# Mutations in a minibinder against a Methanobacterium CheW-like protein

The target was a CheW-like domain-containing protein from Methanobacterium, possibly a single domain of it.

Target sequence: MVKTEEFVNQIYGVISETFKTETIHLKGNNGVNNIVLFDEPELIPVEKSRYRIAYLTMAVFNGEKLILIVEAIIKAPTPPKEIVGPIPVCMITRKIIINKKNGQNLEYSLTDKNSKFLLLVVVPDQGEGSPKSDQISDLNEKFKGVLDLDSEYSNLEDFAICEISDIKLVLKKLLKDNL

Starting binder: NKKFSFELNDDFSLLEFLTSIFHSGDSPTKEEFSKVVNFFFKKAGKKEKKFLKKLLEVTFEVLFES

Backbone model:
């Protein structure tokens, strides 16, 4: 079983090597840098920012522009719905808040036409012959079909799901295809 | 099965609904899911209805057509 700390640190190493000048917010285990998504651009008061939804693993910014969200899913074997779940969540996102220690939250509305961003979902290596790979691929294709609707509703430009051993190659391709 | 509980009102969030489905053990019945779909289709504009319909169709497939 892979320790959460080691898995996230390996991903962070690749992200920081790829995005050397951008700002990377890494969710802290001690409540630092909670990354919270909202489907409404109007801010709910900070004391009501507790949501049942998961806090994301990383967010990458160029200035005030959200570039990439990274979600690490540590459970192995990973149920397919958990792997593809971040996709619809990111499709309907309208605001992102980075909760900082000392109450200096960073808030970014994702409501203008230049608010498109990418999603990378990283899972542990699943092992040879996993039947979940075929199921995930089928669902992934269907969600790509949703993105093709060219909707004003979604700010998710594109996404990729990869096993951690492939992260460098998949991330480079995701960026190349969408920049 | 964990009991699914979600109130459909002006404070209801589609993001929270989708997150609870995919991130936790929460599993709506087909009837509960249909209520959510109808609720959001009443609020959505014409272009948003097309996108939401496709998104929720794929979400239905994930939940009920393993």
């Amino acid at each position: 079983m892979v320790k959460t700390e080691e898995f996230v640190n390996q991903i962070y190493g690749v992200i920081s090597e790829t995005f050397k000048t951008e700002t990377i917010h890494l969710k802290g285990n001690n409540g630092v840098n909670n990354i919270v998504l909202f489907d409404e651009p109007e801010l709910i008061p900070v004391e009501k920012s507790r949501y049942r939804i998961a806090y994301l693993t990383m967010a990458v910014f160029n200035g005030e522009k959200l570039i990439l969200i990274v979600e690490a899913i540590i459970k192995a074997p990973t149920p397919p719905k958990e792997i593809v779940g971040p996709i619809p969540v990111c499709m309907i996102t309208r605001k992102i808040i980075i909760n900082k220690k000392n109450g200096q939250n960073l808030e970014y509305s994702l409501t203008d036409k230049n608010s498109k961003f990418l999603l990378l979902v990283v899972v542990p290596d699943q092992g040879e012959g996993s039947p979940k790979s075929d199921q995930i691929s089928d669902l992934n294709e269907k969600f790509k079909g949703v993105l093709d609707l060219d909707s004003e509703y979604s700010n998710l430009e594109d996404f990729a799901i990869c096993e951690i051993s492939d992260i460098k190659l998949v991330l480079k391709k995701l960026l190349k295809d969408n920049l | 099965n964990k009991k699914f509980s979600f109130e459909l009102n002006d404070d209801f969030s589609l993001l929270e609904f989708l997150t609870s489905i995919f991130h936790s053990g929460d599993s709506p019945t087909k009837e509960e899911f249909s209520k959510v779909v109808n609720f959001f289709f009443k609020k959505a504009g014409k272009k948003e209805k097309k996108f939401l319909k496709k998104l929720l169709e794929v979400t239905f497939e994930v939940l009920f057509e393993s």

All structures and binding outcomes described here were computed, not measured.

## Helix 1 and the target loop around R52

In trial 1, the S24F change seemed to help predicted binding. Binder S24, on helix 1, had only grazed target K81, whereas F24 lay against target loop residues R52 and I53, and binder T19 gained contact with target A54. The ring probably covered surface that serine was too small to reach. This variant became the running best.

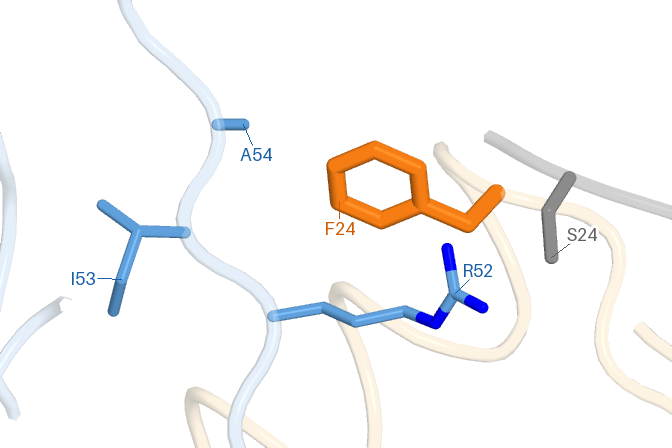
S24F beside target R52, I53 and A54, with the old side chain gray, the new one orange and target residues blue. Only one of the repeated predictions is pictured each time, with dashes for its possible hydrogen bonds; the description keeps to bonds found in a majority of the models.

In trial 2, S20E/F22Q/K47L appeared to leave the binder far worse at binding in the model. Binder S20 had skimmed target R52, F22 had rested on target G85 and P88, and K47, on helix 3, had met target Y153. The variant could not be placed reliably. Losing the F22 ring was a plausible cause, but was not isolated.

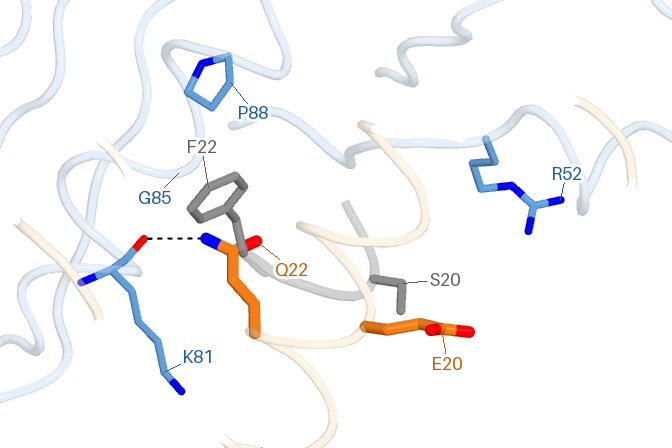
F22Q and S20E, with target R52, K81, G85 and P88.

The predicted outcome of N1A/S20K, in trial 3, was a loss of binding. Binder N1 and S20 had each brushed target R52, and neither replacement made a steady contact. Binder L15, T19 and F24 also lost contact with target L37, A54 and R52, respectively, suggesting a shift of helix 1.

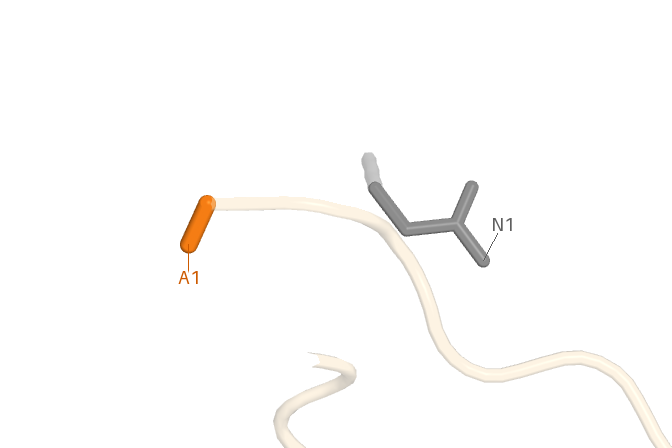
N1A, with the old binder laid onto the new pose and no target residue close enough to draw.

## Helix 3 and the two ends of helix 1

In trial 4, L15T/E48F/V58K seemed to hurt predicted binding severely. Binder L15, on helix 1, had nestled among target L37, F38, D39, V89 and I92. On helix 3, E48 had met target Y153, and V58 target F143, V146 and L147. No dependable pose emerged, perhaps because polar side chains now faced both nonpolar patches.

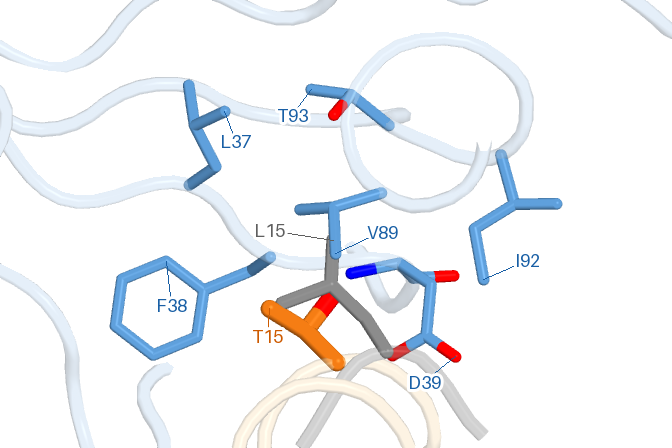
L15T laid onto the earlier design's pose, with target L37, F38, D39, V89 and I92.

In trial 5, F51N appeared to make modelled binding much weaker. Binder F51, on helix 3, had contacted target M91, I92, S151, Y153 and S154, while N51 reached only D150 and Y153. Binder F24, K47 and V58 also lost contacts, although T19 and L55 gained some. A small amide apparently could not replace the ring spanning the target's helix and loop.

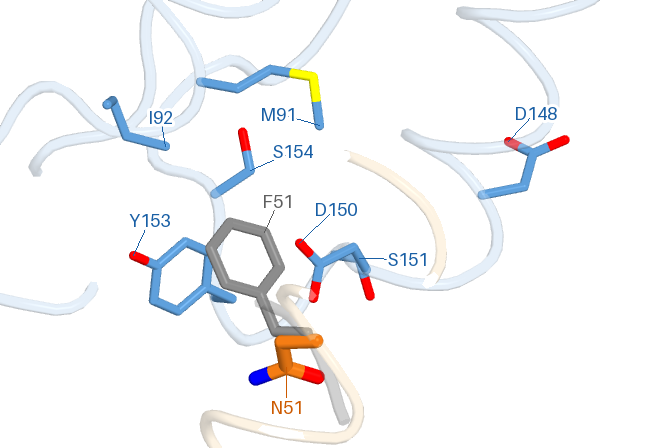
F51N, with target M91, I92, D150, S151, Y153 and S154.

The computed outcome of H23F/V37A, in trial 6, was a gain in binding. Binder H23 had touched only target A54; F23 added L56 and P86, and binder F24 and V62 picked up target A54 and V84, respectively. Binder position 37, on helix 2, made no steady contact in either form. Better nonpolar packing at position 23 was the likelier explanation, though untested alone. Both mutations entered the running best.

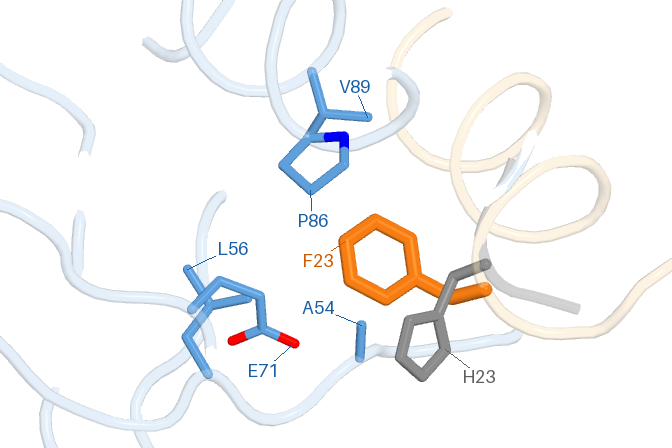
H23F, with target A54, L56, E71, P86 and V89.

In trial 7, the F23K/F24K change seemed to hurt predicted binding. Binder K23 formed a salt bridge with target E71, but the packing of both rings disappeared, K24 found no steady partner, and binder D26 lost its salt bridge to target R52. The new charge pair apparently did not repay those losses.

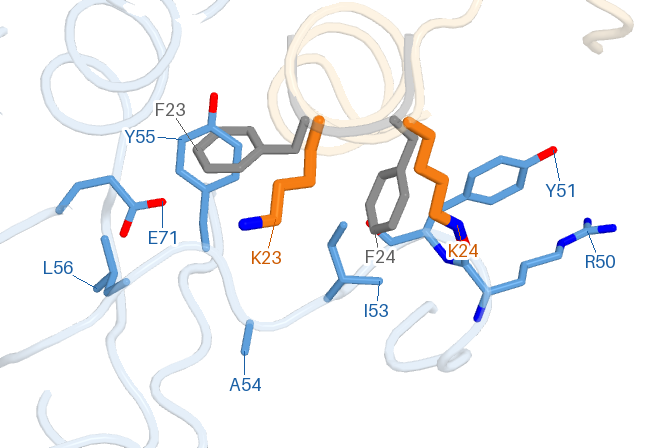
F23K and F24K, with target I53, A54, L56 and E71.

In trial 8, S13R/E48M appeared to leave the design a poorer binder in the model. Binder loop residue S13 had hydrogen-bonded to target D39, and R13 formed salt bridges with D39 and E40. Binder M48 met target Y153, as E48 had. These seemingly favorable contacts did not explain the result.

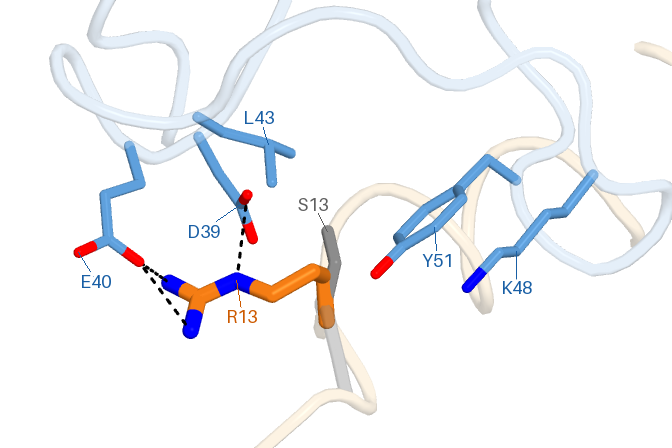
S13R, with target D39, E40, L43, K48 and Y51.

## Side chains along helices 1 and 3

The predicted outcome of F24I/V58K/V62A, in trial 9, was a large loss of binding. Binder I24 kept target R52 but lost I53 and A54. On helix 3, K58 lost target L147, and A62 retained target F143 while giving up K81 and V84. Smaller side chains and a charge against nonpolar surface could each have contributed.

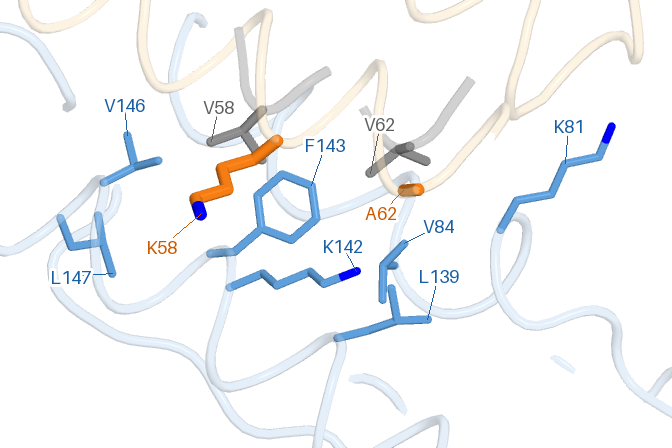
V58K and V62A, with target K81, V84, F143, V146 and L147.

In trial 10, L15Q/F51A seemed to weaken predicted binding greatly. Binder Q15 added hydrogen bonds to target T93 and the D39 backbone but lost V89, while binder A51 no longer reached target M91, I92, S151 or S154. Given the effect of F51N, losing the ring may have sufficed, so the role of L15Q remained uncertain.

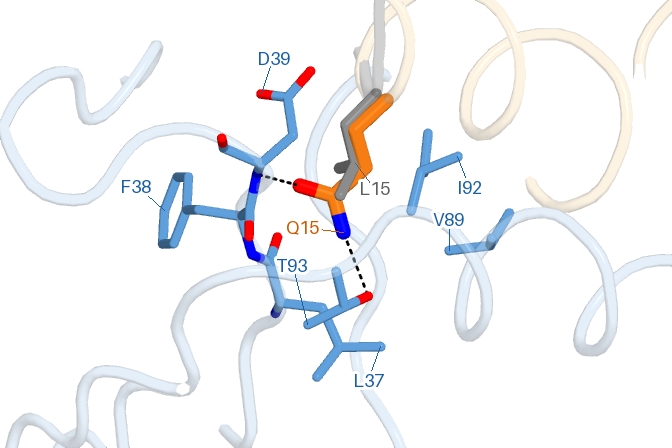
L15Q, with target L37, F38, D39, V89, I92 and T93.

In trial 11, L15V/L63A appeared to leave the binder worse at binding in the model. Binder V15 kept the backbone hydrogen bond to target D39 but lost L37, V89 and T93. Binder position 63 only grazed target K81 before and after. Valine was probably too short to fill the site, despite being nonpolar.

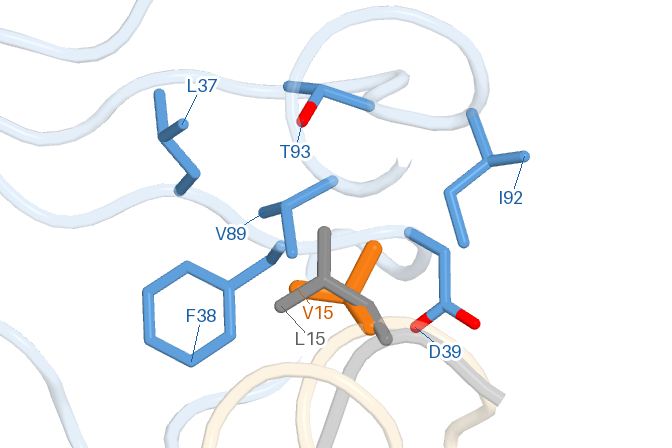
L15V, with target L37, F38, D39, V89, I92 and T93.

The computed outcome of F24E, in trial 12, was a steep loss of binding. Binder F24 had covered target R52, I53 and A54, whereas E24 made no lasting contact, and the salt bridge from binder D26 to target R52 vanished. Despite the nearby arginine, this site seemed to favor a broad nonpolar side chain over a complementary charge.

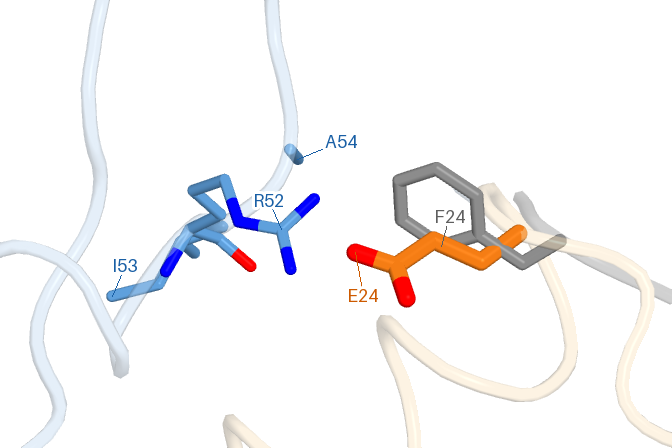
F24E, with target R52, I53 and A54.

In trial 13, E16D/I21V/T59V seemed to help predicted binding. On binder helix 1, D16 touched target Y51 more lightly than E16 had, and position 21 still made no steady contact. On helix 3, V59 settled against target P88, which T59 had only skimmed. Exchanging a hydroxyl for a methyl plausibly suited the proline ring, although no mutation could be credited individually. All three joined the running best.

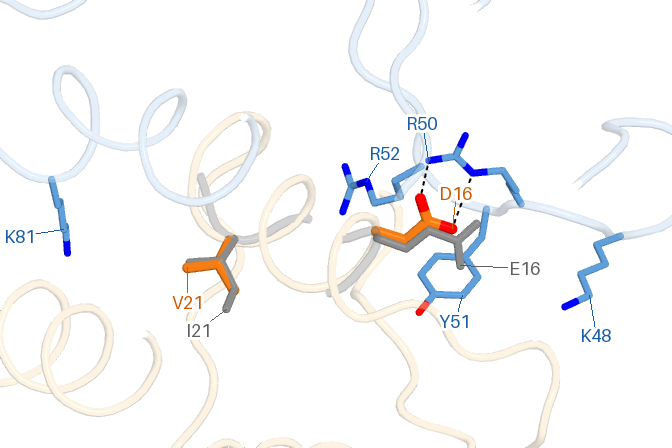
E16D and I21V, with target K48, R50, Y51, R52 and K81.

## The binder's N-terminal loop and helix ends

In trial 14, D10S/V62P appeared to make modelled binding far weaker. Binder loop residue D10 had made no steady contact, while V62 had lain against target K81, V84 and F143. The variant's placement was too uncertain to interpret. Proline, which lacks a backbone amide hydrogen, may have distorted the end of helix 3.

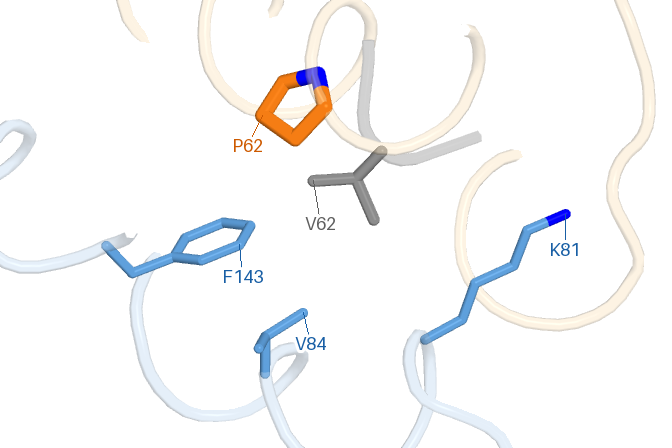
V62P, with target K81, V84 and F143.

The predicted outcome of F4L/L14M, in trial 15, was a loss of binding. Binder position 4 had no steady target partner in either form, and M14 preserved the packing against target I92 and the backbone hydrogen bond to target D39. Binder K54 and E61 even gained interactions, so the contacts left this loss unexplained.

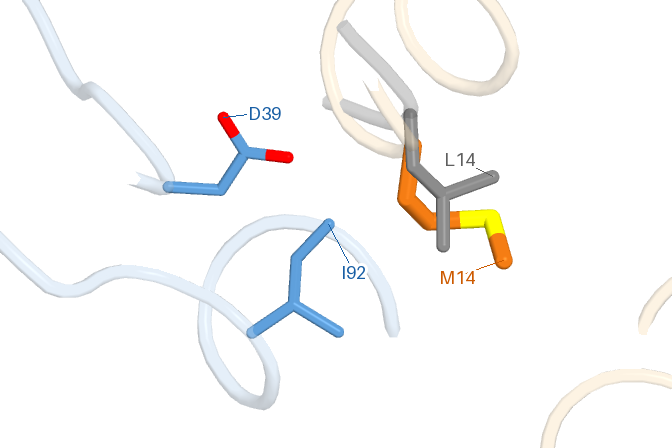
L14M, with target D39 and I92.

In trial 16, the D11G change seemed to do essentially nothing to predicted binding. Neither aspartate nor glycine at this binder loop position engaged the target steadily, which probably explained the tolerance. The mutation was not carried forward.

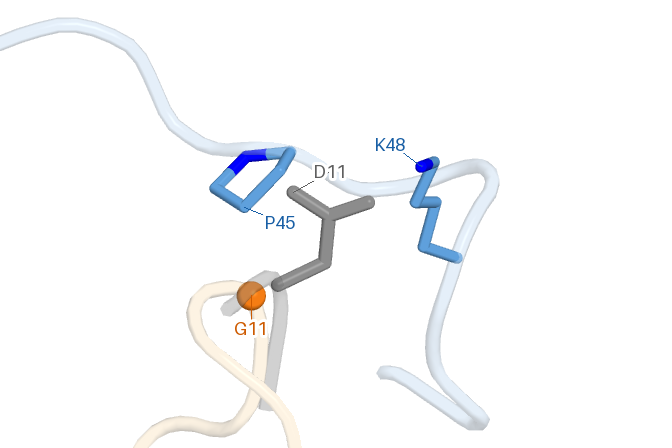
D11G, with target P45 and K48.

In trial 17, F22Y/F23M appeared to leave the design a much poorer binder in the model. Binder Y22 kept the contacts with target K81, G85 and P88, but M23 exchanged target A54, L56, P86 and V89 for Y55. Binder F12, F24 and D26 also lost interactions, although E61 gained a salt bridge to target K142. Removing the F23 ring was a likely cause, but the added hydroxyl of Y22 could not be excluded.

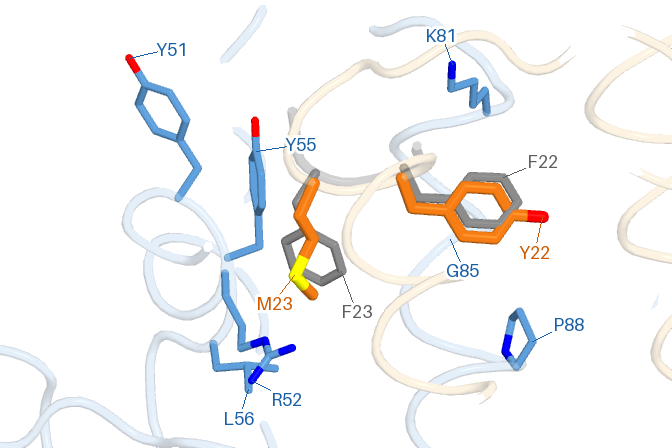
F22Y and F23M, with target Y55, L56, K81, G85 and P88.

## The whole interface

The overall best design came from trial 13 and carried E16D/I21V/H23F/S24F/V37A/T59V. It was predicted to bind far better than the starting binder, through a confidently modelled interface.

Final binder: NKKFSFELNDDFSLLDFLTSVFFFGDSPTKEEFSKVANFFFKKAGKKEKKFLKKLLEVVFEVLFES

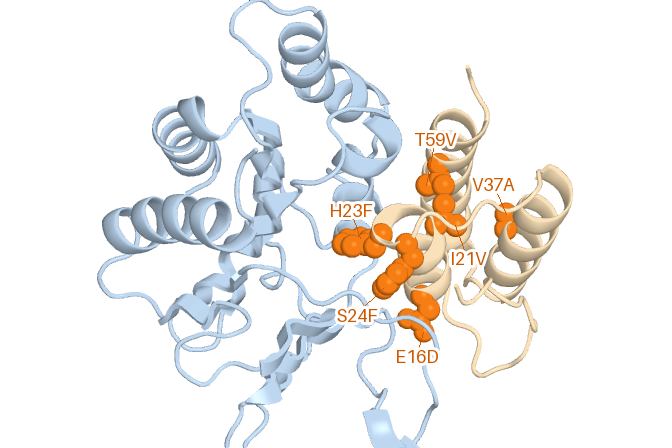
The final complex, with the target pale blue, the binder pale orange and side chains that differ from the start as orange spheres.

The predictions favored two binder helices presenting nonpolar faces to the target's K81–I92 stretch and its surroundings. On helix 1, they favored leucine at position 15, reaching target L37, F38, V89 and I92, with binder S13 and the L14 and L15 backbones hydrogen-bonded to target D39. Phenylalanine was preferred at binder position 23, against target A54, L56, P86 and V89, and at position 24, against target R52–A54. Binder F22 covered target G85 and P88, although it was never varied alone.

On helix 3, the predictions favored phenylalanine at position 51, between target M91, I92 and Y153. The best design also placed valines at positions 58, 59 and 62, over a target surface including V84, P88, F143 and V146, though their support came only from combined mutations.

Designs with charged, polar or smaller replacements at these nonpolar positions, or with proline at position 62, were predicted to bind less well. New salt bridges and hydrogen bonds did not rescue them: the predictions favored keeping the nonpolar sites filled.